Our target is a DUF3850 domain-containing protein from Enterobacterales, possibly a single domain of it: MRKIHCLKITPEHFEAVCNGTKKAELRINDRNFHCGDYLLLCEFKSEFTPDVILVEVTHILPVKDFINSGSDWVVLSISTTPHDYAIEILAAKLRELS

Our starting binder is a nanobody: EVQLVESGGGLVKPGGSLRLSCAASGFNWPSFNRAWFRQAPGKEREFVSAIYMFSNDGYVDSVKGRFTISRDNAKNSLYLQMNSLRAEDTAVYYCAAPMTWYQFKENRVYWGQGTLVTVSS

Structure prediction before any mutation:
């Protein structure tokens, strides 16, 4: 089953993901990310704003393949999820947890 | 403590209108009052409407064009304007705040107690 990982994102990076210019996330892989998983990127500026965007992880690049000291870091390739589909996924998750 | 409180339910004739409200309280509440669900007697809770991203709204097909979701972020409140109500809209309506996330890394949903909407002649 695909997982939804909730992650903080700065307002500047949030805007870039939303307008399609930012297509990657550099993260410590403390969540066991897999291709096909979703990231729920939650905009954070000293506190969470109401704004989120759901993206799909399409590729995972382990940083350690290129940098000896990059042990747990990954570059996640991300693709925005069409709004109707994102709503369906999030609603299904809420029903599952109820 | 975080609480969600729905209000605005009641008895209405077919074709009528109601406006539901959901207020969140709690100083550290994540600002995600973003979905309405409903549960008719003997049925599973079903999705009604959600706000996603920059006020993009989603609706189940059966309510499109009749229901309008909105929110007031300053008041941490979510609204559902229900017009042209039908008997099949009779249900307990719940607001839901999807997953709080950052401090606990938990899959949690906060549900309100619900507000009853009855559409009957």
């Amino acid at each position: 089953m695909r997982k939804i990982h909730c992650l903080k994102i700065t307002p500047e990076h949030f805007e870039a993901v939303c307008n399609g210019t930012k297509k990657a996330e550099l993260r410590i892989n403390d969540r066991n990310f897999h291709c096909g998983d979703y990231l729920l990127l939650c905009e954070f500026k000293s506190e969470f704003t109401p704004d989120v965007i759901l993206v799909e992880v399409t590729h995972i690049l382990p940083v350690k393949d290129f940098i000896n000291s990059g042990s747990d870091w990954v570059v996640l390739s991300i693709s925005t999820t069409p709004h109707d589909y994102a709503i369906e996924i999030l609603a299904a998750k809420l029903r599952e947890l109820s | 403590e975080v609480q969600l409180v729905e209000s605005g339910g009641g008895l209405v004739k077919p074709g009528g209108s109601l406006r539901l409200s959901c207020a969140a309280s709690g100083f550290n509440w994540p600002s995600f009052n973003r979905a309405w669900f409903r549960q008719a007697p003997g049925k599973e809770r079903e999705f009604v409407s959600a706000i996603y991203m920059f006020s993009n709204d989603g609706y189940v097909d059966s309510v499109k064009g009749r229901f309008t979701i909105s929110r007031d972020n300053a008041k941490n409140s979510l609204y559902l304007q229900m017009n042209s109500l039908r008997a099949e809209d009779t249900a307990v309506y719940y607001c839901a705040a999807p997953m709080t996330w950052y401090q606990f890394k938990e899959n949690r949903v906060y549900w309100g107690q619900g507000t009853l909407v009855t559409v009957s002649s």

Residues are numbered sequentially along each chain. The site includes a helical face of the target, with Ile87, Leu90, Ala91 and Leu94, strands carrying Ile4, Cys6, Leu7 and Val52, and a loop with Phe48 and Pro50. Every structure and outcome here is a computer prediction, and none has been measured. We compare each variant with the best design so far, which I call the reference.

We begin with M53G/G58Y/N107L. In the binder's CDR2 loop, Met53 rests on target Cys18 and Ile53, and Gly58 grazes target Ile87. In CDR3, Asn107 lies against target Leu97. Predicted affinity falls, and we keep the starting design. The variant cannot be placed reliably on the target, so losing the methionine's packing is only one possible cause.

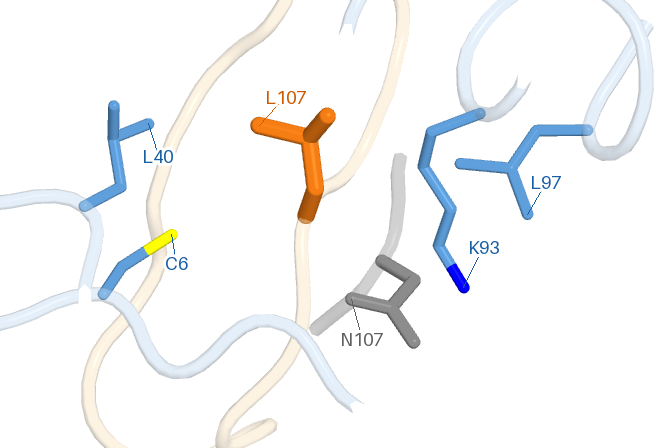
N107L overlaid on the reference near target Leu40, Lys93 and Leu97, with the old side chain gray, the new one orange and the target blue. The close-ups each come from a single predicted structure, whose polar contacts are dashed; the description keeps to bonds found in a majority of the models.

Next is A50T/Y52M/W101F. Binder Ala50 brushes target Ile87. Binder Tyr52 lies between the target's strand and helix, hydrogen bonding to its Leu54 backbone, while Trp101 in CDR3 covers the patch around target Cys6 and Phe48. The result is a fall in predicted affinity. No dependable complex emerges, though shrinking two well-packed aromatics could plausibly leave gaps.

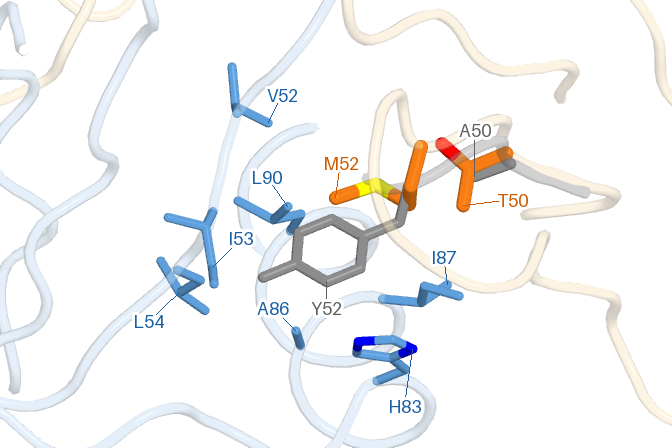
Y52M/A50T overlaid on the reference near target Val52, Leu54, His83 and Ile87.

F32A/Y52M/F54S/W101D changes the same tyrosine and tryptophan, along with binder Phe32, on target Pro50, and binder Phe54, on target Phe14. Predicted affinity drops. The new arrangement is uncertain, but removing so much aromatic surface while bringing a charge to a largely nonpolar patch may be costly.

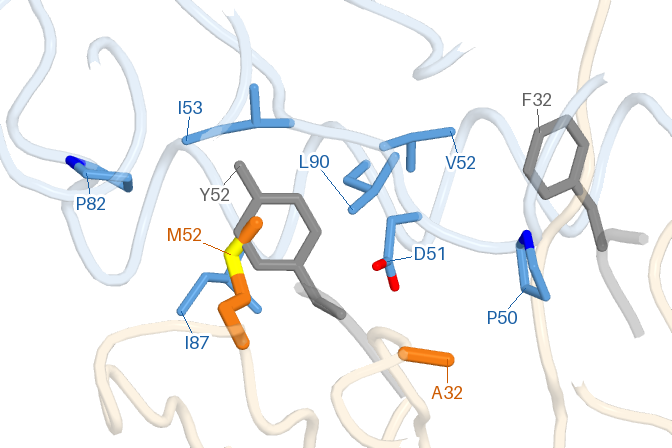
Y52M/F32A near target Pro50, Val52, Ile87 and Leu90.

With G58V/V109L, we enlarge the glycine beside target Ile87 and the CDR3 valine that sits on target Leu94 and Leu97. This lowers predicted affinity. We have no trustworthy contacts to inspect, but there may be too little room against the helix.

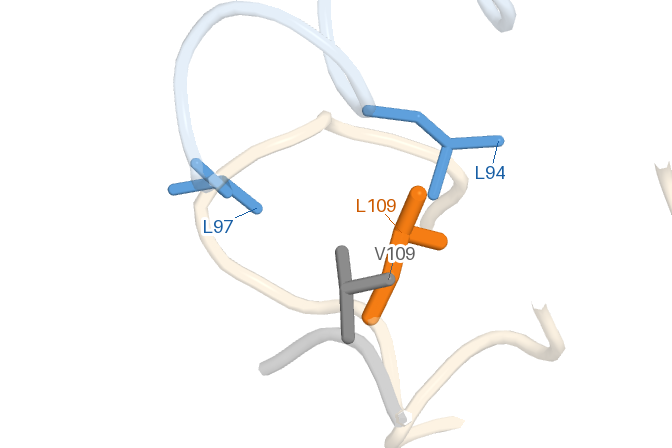
V109L overlaid on the reference near target Leu94 and Leu97.

Now consider P98L/K105L, both in CDR3. Binder Pro98 has no lasting contact, and binder Lys105 sits near another positive charge, target Arg31. Predicted affinity falls. Removing a repulsion sounds helpful, yet the variant finds no clear placement, and the contacts leave the result unexplained.

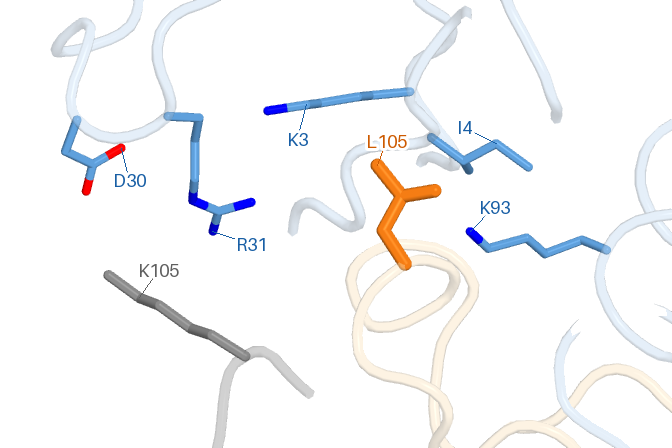
K105L overlaid on the reference near target Ile4, Asp30 and Arg31.

S31T/G58R/Y102L/N107Q mostly concerns the fringe. Binder Ser31 has no steady partner, Gly58 and Tyr102 skim target Ile87 and Phe48 respectively, and binder Asn107 meets target Leu97. The variant loses predicted affinity. Its binding geometry is unresolved, so we cannot single out an edit, although arginine may be too bulky at position 58.

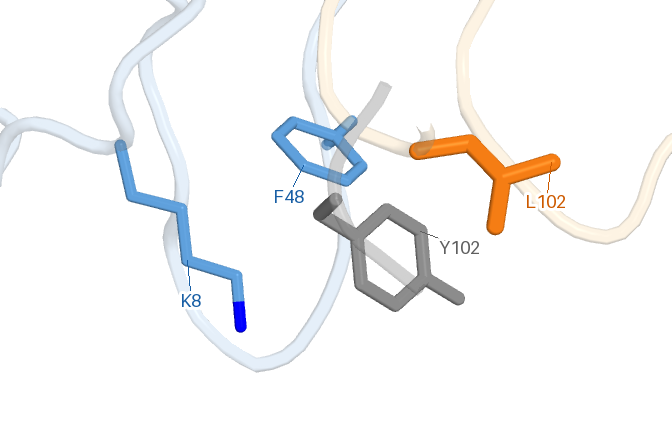
Y102L overlaid on the reference near target Lys8 and Phe48.

Y52W/M53Y/F54Y enlarges consecutive CDR2 residues, which together reach from the target helix across Ile53 to Cys18 and Phe14. Here predicted affinity declines. No convincing fit appears, perhaps because the larger rings crowd this stretch.

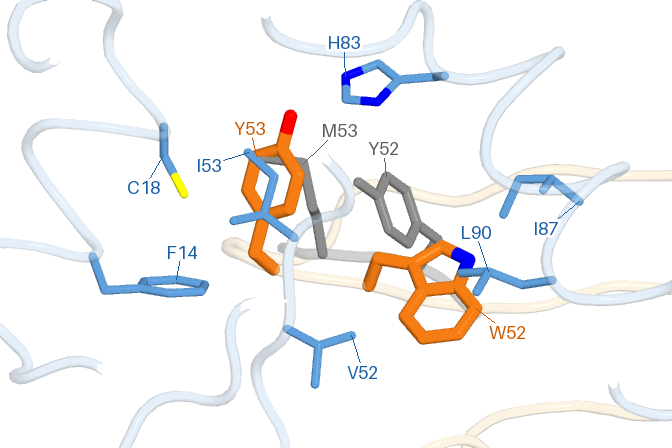
Y52W/M53Y near target Phe14, Cys18, Ile53 and His83.

In A35Q/A50L/Y52I, the binder's alanines lightly touch target Leu94 and Ile87, and its tyrosine bridges strand and helix. Predicted affinity goes down, leaving the starting design as the reference. The complex is poorly defined. Isoleucine cannot make the tyrosine's side-chain hydrogen bonds, and the other replacements may be too large.

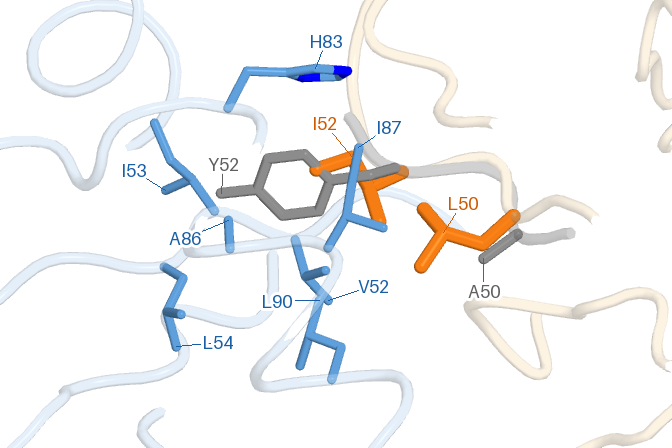
Y52I/A50L near target Leu54, His83, Ile87 and Leu90.

Then comes S31R/F32Y/R34Q/M53L. In CDR1, Ser31 is unengaged, Phe32 leans on target Pro50, and Arg34 hydrogen bonds to that proline's backbone. Binder Met53 contacts target Cys18 and Ile53. We see lower predicted affinity. Disturbing the hold on the proline could be responsible, but the modelled arrangement is too uncertain to tell.

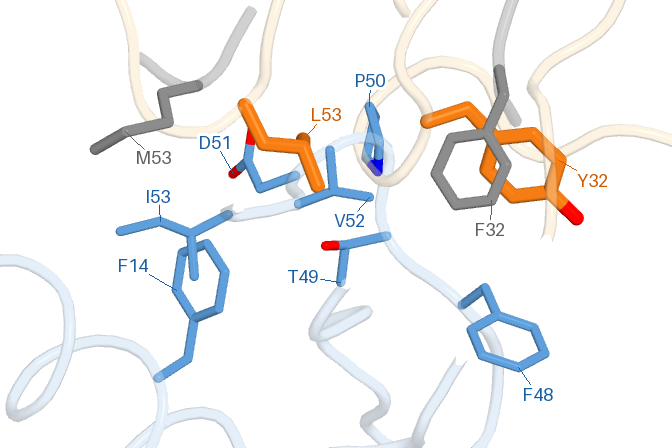
F32Y/M53L overlaid on the reference near target Phe48, Pro50 and Ile53.

Take N33F/V109G. Asn33 in CDR1 makes no consistent contact, while binder Val109 rests on target Leu94 and Leu97. Predicted affinity rises sharply, and this becomes the reference. Binder Phe33 now spreads over target Ile87, Leu90, Ala91 and Leu94. Binder Gly109 forms a backbone-to-backbone hydrogen bond with target Ser98, and framework Phe37 reaches target Arg95, though binder Phe32 leaves target Pro50. Covering the helix's nonpolar stripe with a ring probably helps, and glycine may let the backbones approach. The edits arrive together, so we cannot divide the credit.

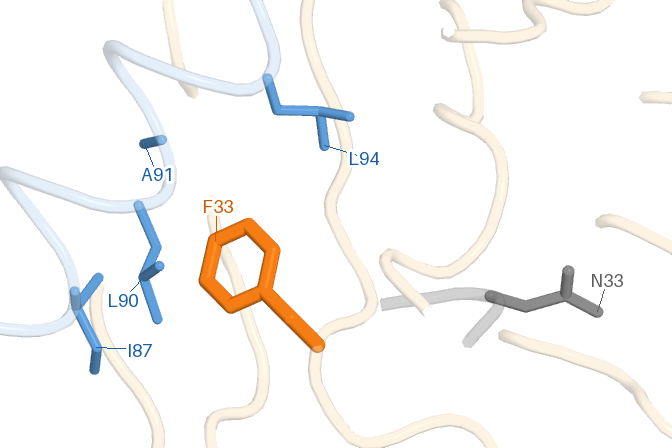
N33F near target Ile87, Leu90, Ala91 and Leu94, with the earlier binder overlaid on the variant.

On that background we try F32A/P98L/N107L. Binder Phe32 now sits on target Leu40 and Val52, binder Pro98 still lacks a partner, and binder Asn107 only brushes target Lys93 and Leu97. Predicted affinity rises, and all three edits carry forward. The binder shifts, setting its Leu98 against target Leu90, Lys93 and Leu94, and its Leu107 against target Ile4, Cys6 and Lys93. Binder Ala32 just reaches target Val52, and binder Thr100 gains target Cys6 and Cys42. The leucines seem to extend nonpolar packing from helix to strand. Each appeared earlier in a losing variant, so their value may depend on the surrounding edits.

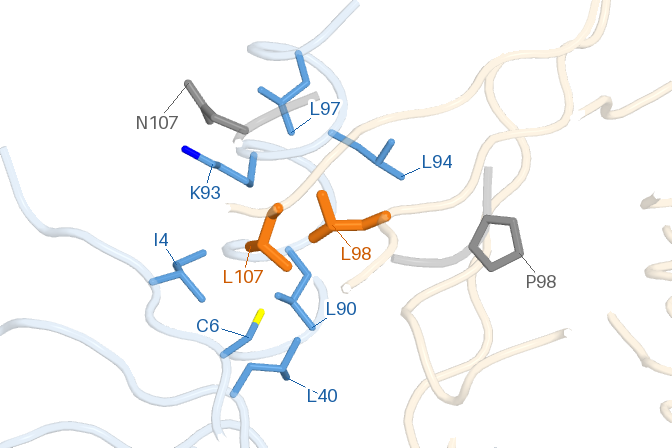
N107L/P98L near target Ile4, Cys6, Lys93 and Leu94, with the earlier binder overlaid on the variant.

A35V/L98E replaces the alanine grazing target Leu94 and the leucine we just placed on the helix. Predicted affinity falls, so the reference stands. Binder Val35 meets target Leu94, and binder Glu98 keeps the leucine's neighbours while hydrogen bonding to the Leu94 backbone. However, binder Phe33 loses that same residue. Burying a carboxylate probably costs more than the hydrogen bond repays, though the valine may also interfere.

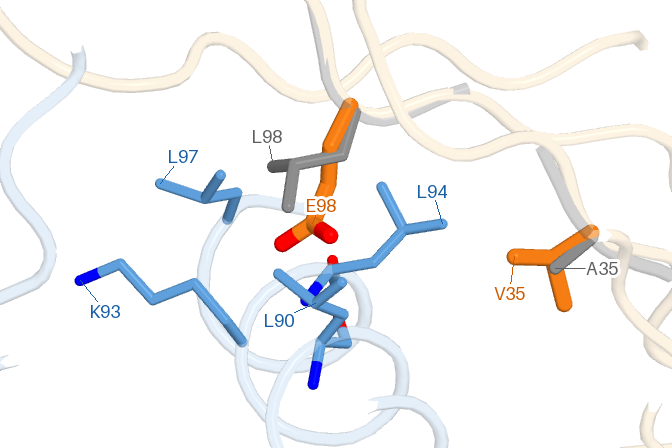
L98E/A35V near target Leu90, Lys93, Leu94 and Leu97.

Next we have S31V/A50V/F54L/L98K. Binder Ser31 now hydrogen bonds to the backbone of target Thr49 and Asp51. Binder Ala50 skims target Ile87, binder Phe54 lies on target Asp51, and binder Leu98 sits on the helix. Predicted affinity falls steeply, and no reliable placement remains. A charge at position 98 is again a suspect, as is losing the serine's hydroxyl.

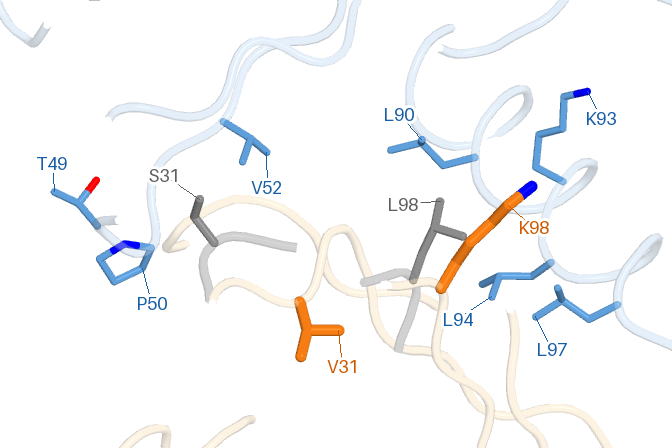
L98K/S31V near target Thr49, Pro50, Leu90 and Leu94.

F54S/F104T removes two binder rings, Phe54 against target Asp51 and Phe104 without a steady contact. Predicted affinity is essentially unchanged, and we keep the reference. Binder Ser54 hydrogen bonds to target Asp51 through both backbone and side chain, while binder Thr100 loses target Cys42. Polar contacts may roughly compensate for the lost packing.

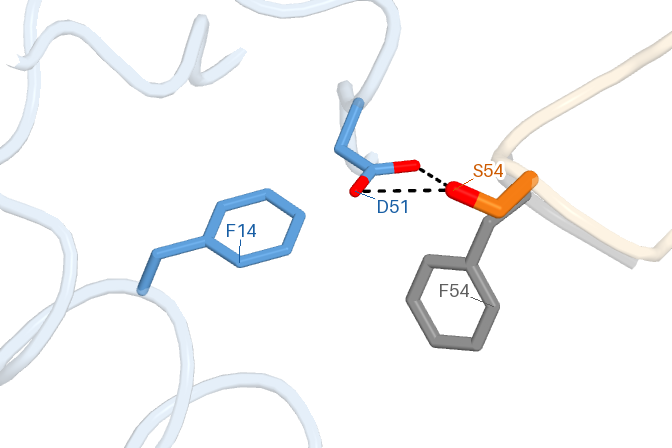
F54S near target Phe14 and Asp51.

Now look at Y52M/M53G/Y102G/K105L. Binder Tyr52 still spans strand and helix, with its hydrogen bond to target Leu54, and binder Met53 touches target Ile53 and His83. In CDR3, Tyr102 and Lys105 have no stable partners. Predicted affinity goes up, giving us a new reference. Binder Met52 fits against target Val52, His83, Ala86 and Leu90 without that hydrogen bond, and binder Gly53 skims the target from Pro50 to Val52. Binder Leu105 gains target Cys6, Leu7 and Phe48. That added nonpolar cover may outweigh what CDR2 gives up. Y52M, M53G and K105L all featured in earlier losses, which again suggests that context matters.

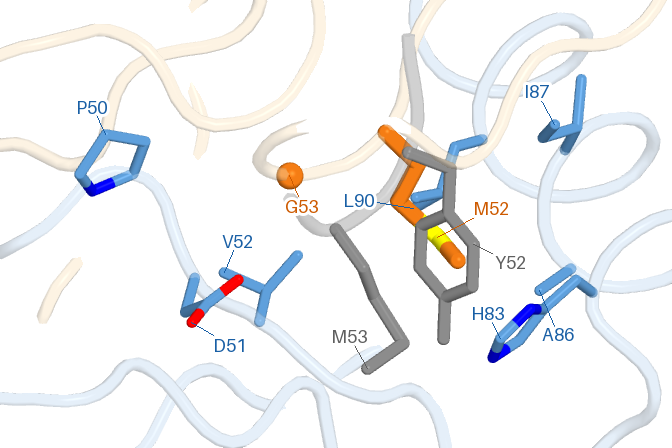
Y52M/M53G near target Pro50, Val52, His83 and Leu90.

F33L/D57F/F104G/R108S alters the ring on the helical stripe, together with binder Asp57 and Arg108, which graze target Ile87 and Leu97 respectively, and binder Phe104, whose backbone hydrogen bonds to target Arg31. Predicted affinity holds about level, and the edits are set aside. Binder Leu33 keeps the stripe apart from target Leu94, the glancing contacts stay light, and glycine preserves the backbone bond. In this combination, a smaller hydrophobic residue appears adequate at position 33.

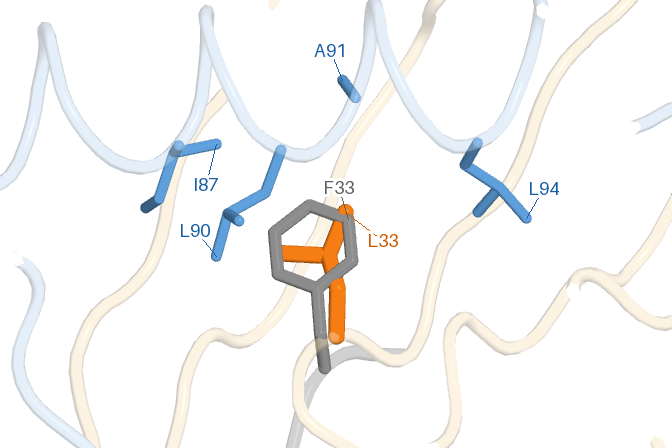
F33L near target Ile87, Leu90, Ala91 and Leu94.

M52D/L107F replaces the methionine lying between target Val52 and the helix, and the leucine on target Ile4, Cys6 and Lys93. The fall in predicted affinity is large. Binder Asp52 has no lasting contact, whereas binder Phe107 keeps the leucine's partners and adds target Leu40. The likelier cause is the aspartate, short and charged in a mostly nonpolar space, although neither edit is tested alone.

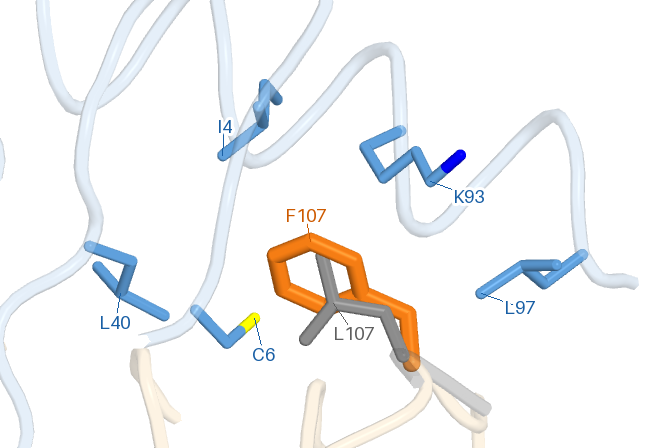
L107F near target Ile4, Cys6, Leu40 and Lys93.

The best design overall therefore carries F32A/N33F/Y52M/M53G/P98L/Y102G/K105L/N107L/V109G. Its predicted affinity is far above that of the start, and its modelled interface is well defined.

Here is its sequence: EVQLVESGGGLVKPGGSLRLSCAASGFNWPSAFRAWFRQAPGKEREFVSAIMGFSNDGYVDSVKGRFTISRDNAKNSLYLQMNSLRAEDTAVYYCAALMTWGQFLELRGYWGQGTLVTVSS

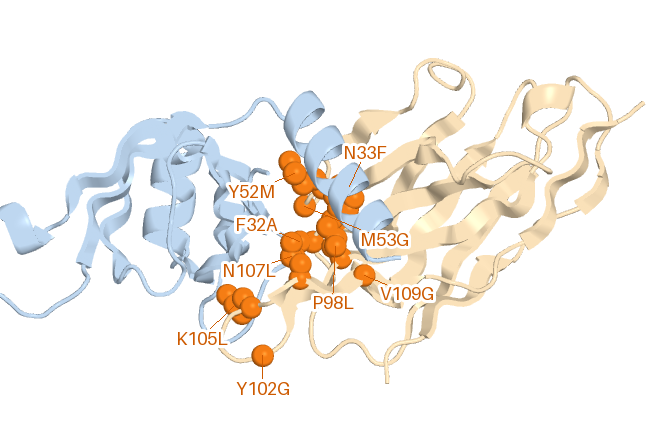
The whole final complex, with the target pale blue, the binder pale orange and the side chains that differ from the start as orange spheres.

So what does this target want? The predictions favor broad nonpolar cover of its helix, from phenylalanine or perhaps leucine at binder position 33 and leucine at 98, supported by framework Phe37, Phe47 and Trp111. They favor leucines at binder positions 105 and 107 over the strand around target Cys6, and methionine or tyrosine at binder position 52, between strand and helix. Polar contacts border this core in the final model: binder Glu44 forms a salt bridge with target Arg95, binder Asn56 hydrogen bonds to target His83, and the backbone of binder Phe104 bonds to target Arg31.

The predictions disfavor variants with a charge at binder position 98 or aspartate at 52. They also lean toward small residues at binder positions 35, 50, 58 and 109, since every variant that enlarges one of them loses ground. All of these preferences are inferred from combined edits, so a substitution that fares poorly in one setting can be worth revisiting once its neighbours have changed.